Substitutions in a nanobody against a putative pterin-4-alpha-carbinolamine dehydratase

Our target is a putative pterin-4-alpha-carbinolamine dehydratase: MDLIHKTCKACEGGTPPLLEREVLEYMKELPEEWQVLDGKKLVKEFLFKDFLRAMAFVDMVADVAESEGHHPDIHIHYNKVQIELMTHAIGGLSENDFIVAAKIGQIQGGLMK

Our starting nanobody, numbered sequentially rather than by an antibody scheme, is: QVQLVESGGGLVQPGGSLRLSCAASGFTISDYFLTWVRQAPGKGPEWIADIDPDGDTYRDDSTKGRFTISRDNAKNTLYLQMTSLKPEDTALYYCTALLVDLAEGKLLERYRGPGTQVTVSS

Nothing here has been measured; the structures and all changes in binding are a model's predictions.

We begin with L to Y at position 102, in the binder's CDR3, where leucine rests against target L52. Predicted binding is reduced. The tyrosine finds no stable contact, so the likely cost is the lost hydrophobic packing. The starting sequence remains our working design.

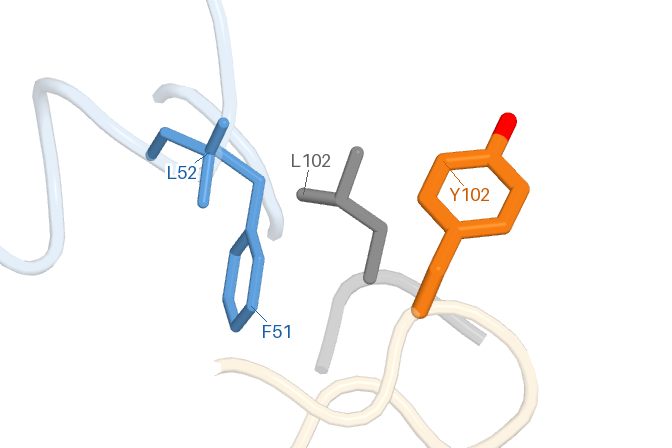
L to Y at position 102 near target F51 and L52, with the old side chain gray, the new one orange and target residues blue. Dashes in these pictures mark polar contacts in a single prediction; only those that persist from model to model count as bonds in the text.

Next is D to N at position 56, in CDR2, where the aspartate has a backbone hydrogen bond with target R53. Predicted binding is essentially unchanged, and we keep the aspartate. Asparagine only grazes R53, which suggests that the bond contributes little.

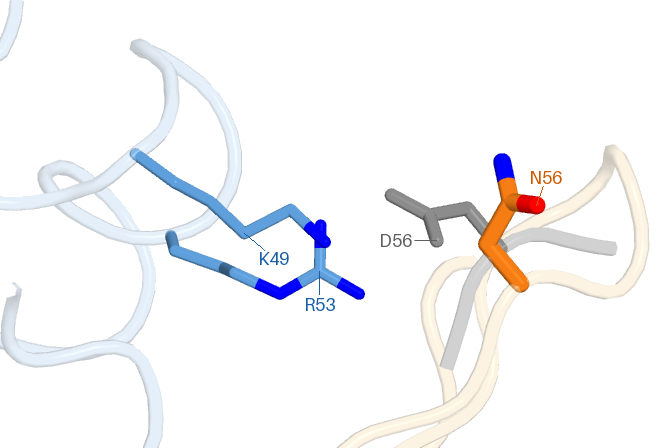
D to N at position 56, beside target K49 and R53.

Now take two CDR3 substitutions together, L to P at position 98 and R to S at position 110. The leucine touches target A56, and the arginine forms salt bridges with target D59 and D63. This mutant has reduced predicted binding. Proline still touches A56 and serine hydrogen-bonds to D59, but the salt bridges are gone. Losing that charge pairing is a plausible cause, though proline may also strain the loop.

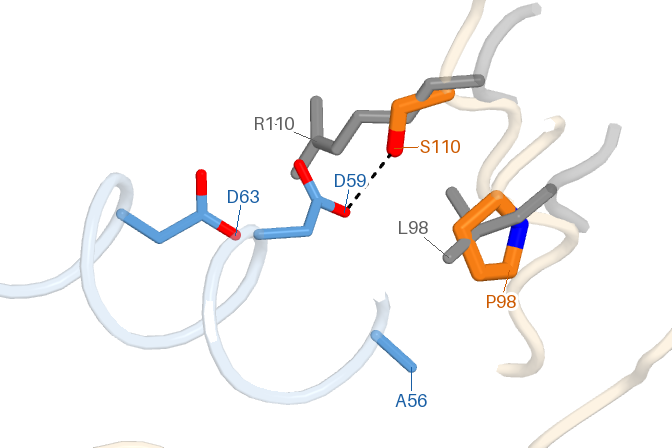
R to S at position 110 and L to P at position 98, with target A56, D59 and D63.

What about L to V at position 98 alone, at that same contact with target A56? Predicted binding is greatly reduced. The model cannot place this binder reliably, so we have no new contacts to read. Perhaps the shorter, beta-branched valine fills the space poorly.

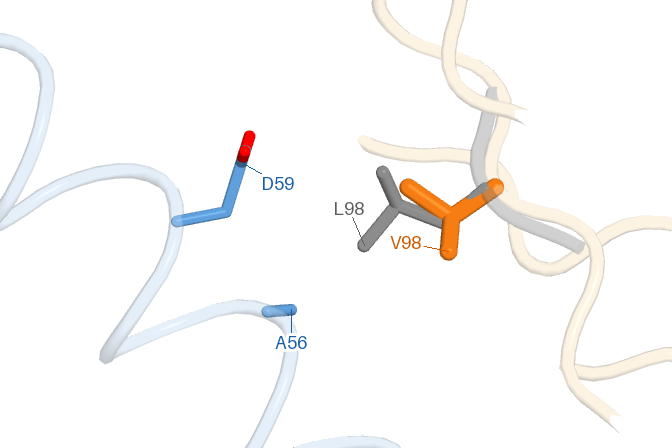
L to V at position 98, laid onto the earlier design's pose, near target A56 and D59.

The next mutant pairs D to R at position 56 with L to H at position 102, changing the residues that meet target R53 and L52, respectively. The pair reduces predicted binding. Histidine still lies against L52, while arginine has no lasting partner. A positive charge near R53 could be unfavorable, as could a more polar ring on L52, and we cannot separate the two.

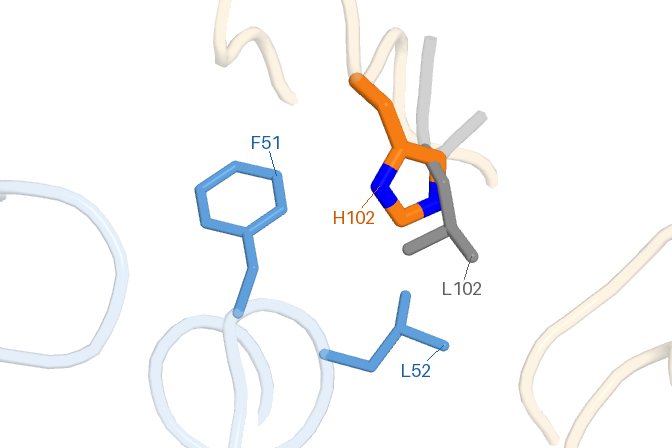
L to H at position 102, beside target F51 and L52.

We turn to V to Y at position 100, where the CDR3 valine sits against target F51 and L52. Predicted binding is sharply reduced, and no dependable binding arrangement emerges. The tyrosine ring may simply be too bulky for this spot.

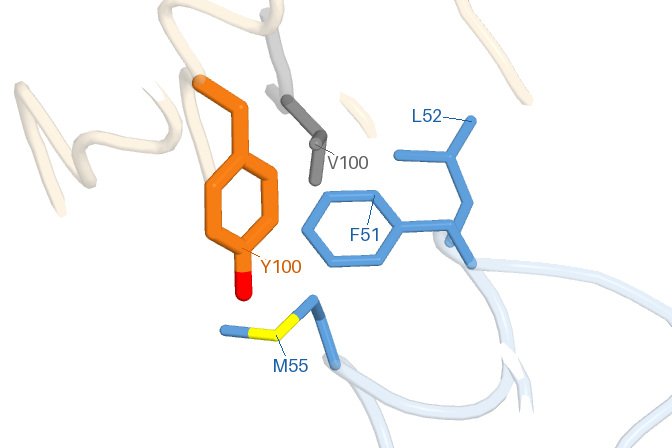
V to Y at position 100, with target F51, L52 and M55.

Here we combine D to Y at position 52, in CDR2, with L to N at position 107, in CDR3. The aspartate forms a salt bridge with target R53 but lies near the like charge of target D50; the leucine just brushes target M55 and D59. Predicted binding is about the same, so neither is adopted. Tyrosine hydrogen-bonds to target D50 and packs against it, L52 and R53, while asparagine makes no steady contact. Elsewhere, binder L102 leaves target L52 and binder R110 loses its bridge to target D63, so gains and losses may cancel.

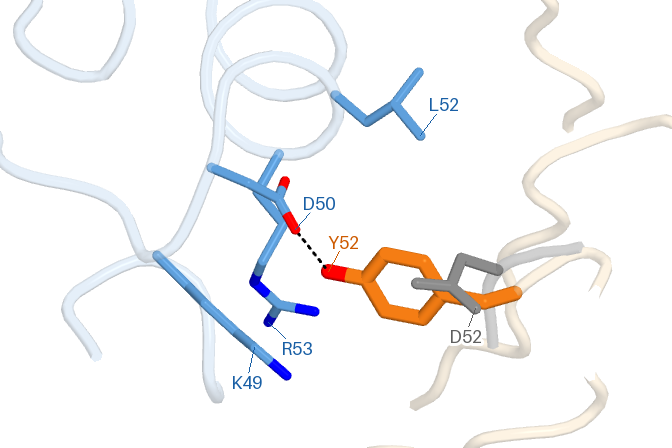
D to Y at position 52, among target K49, D50, L52 and R53.

Consider D to P at position 50 together with G to P at position 105. Binder D50, in CDR2, forms a salt bridge with target R53, and the CDR3 glycine lightly touches target F51. The result is a large reduction in predicted binding, with no trustworthy placement of the binder. Proline cannot supply that salt bridge, and it could distort the backbone at either position.

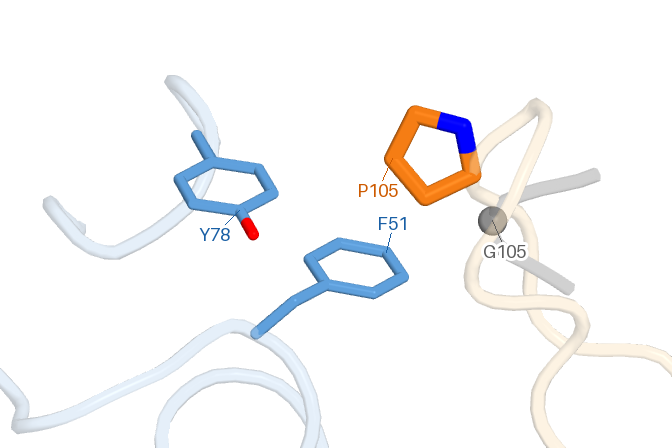
G to P at position 105, near target F51 and Y78.

Then comes L to V at position 107, where leucine skims target M55 and D59. Predicted binding is reduced. Valine holds no steady contact, which hints that even this marginal position benefits from leucine's reach, although the mutant carrying asparagine here showed no net loss.

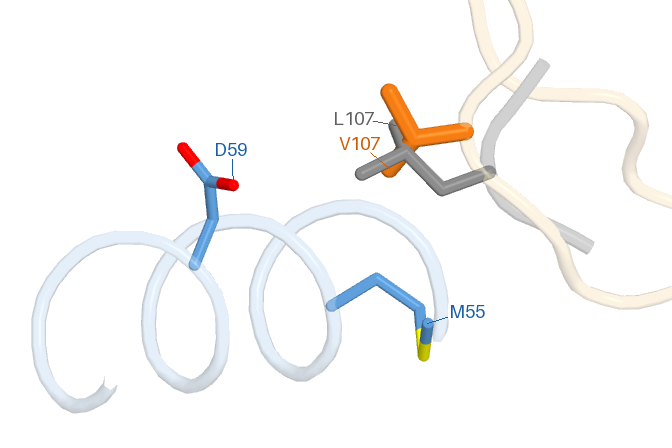
L to V at position 107, near target M55 and D59.

In CDR1 we have F to Y at position 33, whose ring lies across target L52, R53 and A56. Adding the hydroxyl reduces predicted binding. Tyrosine touches the same residues, so the contacts here do not explain the loss.

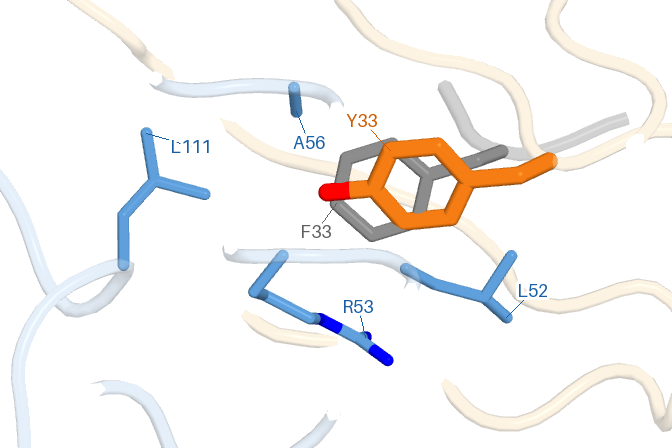
F to Y at position 33, with target L52, R53, A56 and L111.

Still on the starting sequence, we take L to Y at position 102 with G to L at position 105. The old leucine contacts target L52, and the glycine only just reaches target F51. Predicted binding is improved, and this becomes the working design. Binder L105 packs against target F51 and Y78, and binder Y102 now settles on target F51 and L52. Since that tyrosine was unfavorable alone, the new leucine probably makes the difference, by covering the aromatic patch, helping to seat the tyrosine, or both.

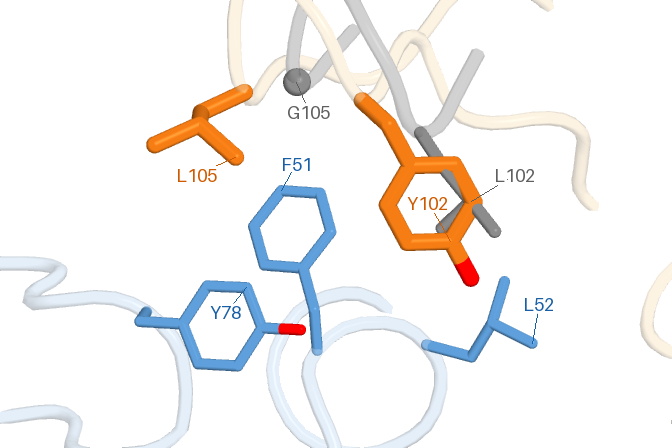
L to Y at position 102 and G to L at position 105, with target F51, L52 and Y78.

On that background come Y to F at position 58 and V to L at position 100. The CDR2 tyrosine lies against target G109 and G110, and the valine now touches target F51, L52 and M55. Predicted binding is greatly reduced. Both new residues keep those partners, so the contacts offer no explanation, and either substitution could be involved.

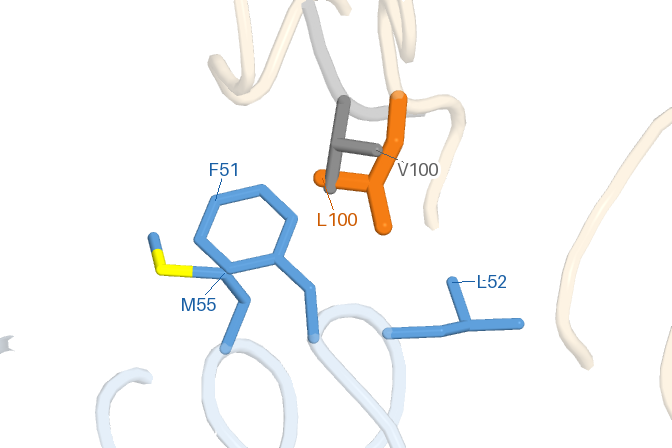
V to L at position 100, beside target F51, L52 and M55.

Now V to L at position 100 comes with P to K at position 53. The valine sits on target F51, L52 and M55, while the CDR2 proline grazes L52. This time predicted binding is improved, and both substitutions join the working design. The binder shifts: its L100 touches only target M55, and its K53 has no stable partner. Framework P45 and W47 gain backbone hydrogen bonds with target Q108, and binder E46 packs there too, while the bonds from binder G44 and P45 to target Q106 and I107 disappear. The gain may come from this new seating, though neither substitution can claim it alone. Leucine is evidently tolerable at position 100, which casts some suspicion on the previous mutant's F58.

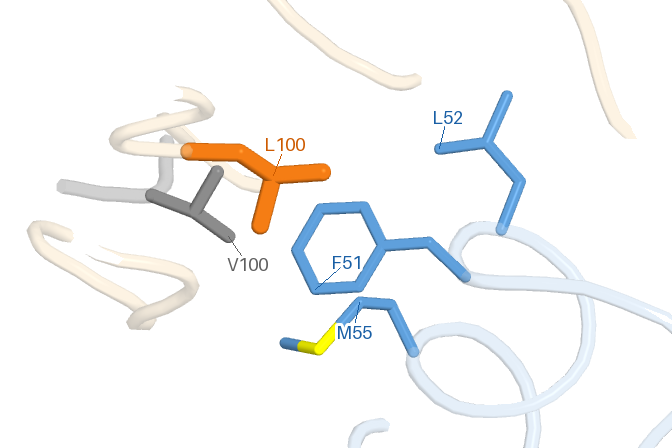
V to L at position 100 near target F51, L52 and M55, with the old binder laid onto the new pose.

At the base of CDR3 is T to K at position 96, where threonine touches and hydrogen-bonds to target D59. The substitution improves predicted binding, and we carry it forward. Lysine forms salt bridges with target D59 and D63, and binder L107 now packs against D59, although binder Y94 loses its hold on D63. A long, positive side chain appears well matched to this acidic stretch of helix.

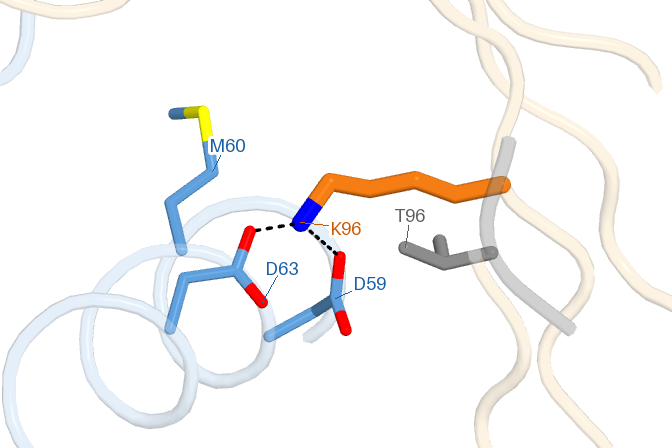
T to K at position 96, with target D59, M60 and D63.

Nearby is R to K at position 110. In the working design, this arginine bridges to target D59 and D63, hydrogen-bonds to the D59 backbone and touches target A62. With lysine, predicted binding is reduced. The salt bridges and A62 contact survive, but the backbone bond goes, as does a hydrogen bond from binder Y58 to target K49. Arginine's branched, hydrogen-bonding head seems to offer something beyond charge.

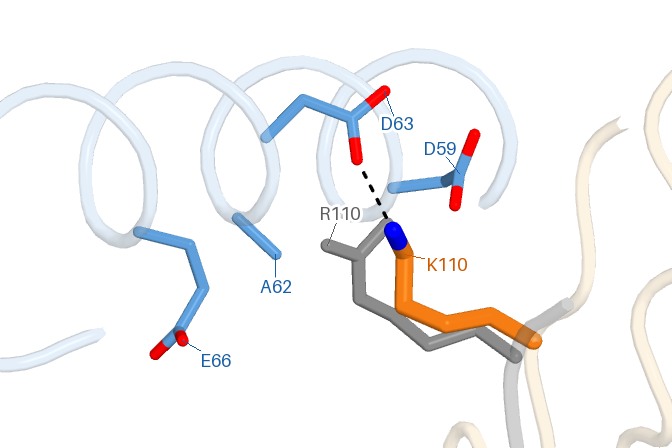
R to K at position 110, with target D59, A62, D63 and E66.

Another mutant joins F to L at position 33 with L to E at position 105. The phenylalanine covers target L52 and A56, and the leucine covers target F51 and Y78. Predicted binding is strongly reduced. Binder L33 keeps only L52, binder E105 keeps only F51, and the framework's backbone bonds to target Q108 are lost. A smaller side chain on the helix and a charge on the aromatic patch could each contribute.

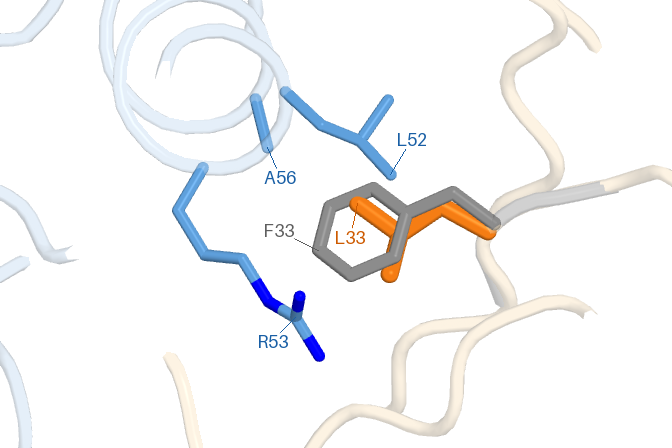
F to L at position 33 near target L52, R53 and A56, with the old binder laid onto the new pose.

We also see F to L at position 33 paired with K to T at position 96, replacing the ring on target L52 and A56 and the lysine that bridges to target D59 and D63. Predicted binding is again greatly reduced. The binder shifts, with its L33 on target L52 and R53, its T96 without a steady contact, and the backbone bonds to target Q108 gone. Undoing the favorable lysine probably explains part of the loss, and removing the ring may add to it.

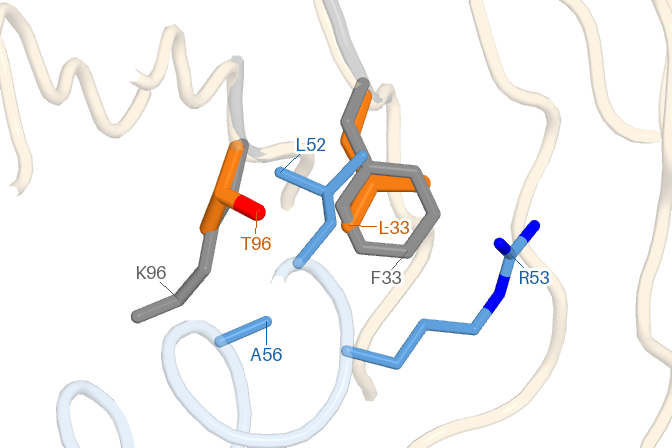
F to L at position 33 and K to T at position 96, with target L52, R53 and A56 and the old binder laid onto the new pose.

The best design overall therefore carries P to K at position 53, T to K at position 96, V to L at position 100, L to Y at position 102 and G to L at position 105. Its predicted binding is greatly improved over the start, and the model is confident about its interface.

Its sequence is: QVQLVESGGGLVQPGGSLRLSCAASGFTISDYFLTWVRQAPGKGPEWIADIDKDGDTYRDDSTKGRFTISRDNAKNTLYLQMTSLKPEDTALYYCKALLLDYAELKLLERYRGPGTQVTVSS

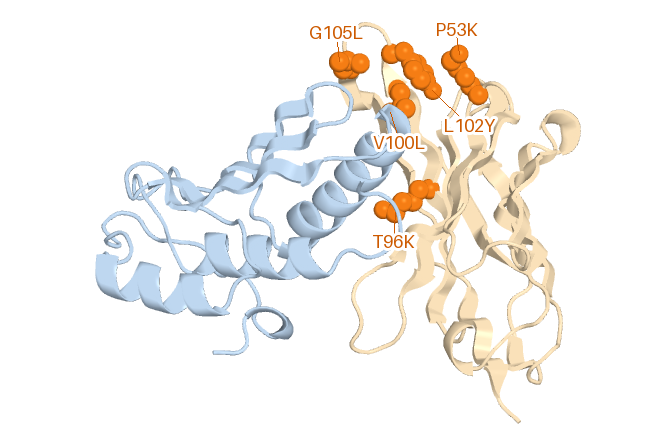
The whole final complex, with the target pale blue, the binder pale orange and the side chains that differ from the start as orange spheres.

So what does this target want from a binder? Opposite its acidic D59 and D63, the predictions favor long, positive side chains: binder K96, R110 and R112, with arginine preferred to lysine at position 110. Over target F51, L52, M55 and Y78, they favor hydrophobic cover from binder L100, Y102 and L105. Those choices depend on context, since Y102 is favored only alongside L105, and L100 only alongside K53.

The predictions also favor keeping phenylalanine at binder position 33 and leucine at positions 98 and 107. Less directly, they support binder D50 for its salt bridge to target R53, and binder Y58 for its hydrogen bond to target K49. The binder's framework V37, P45 and W47, never varied here, cover target M60 in the model, with the latter two bonding to the backbone of target Q108.

The changes to avoid, by these predictions, are valine at binder position 98 or 107 and tyrosine at position 33 or 100. Proline at position 50, 98 or 105, leucine at position 33 and glutamate at position 105 also look unfavorable, though we have seen them only in paired substitutions.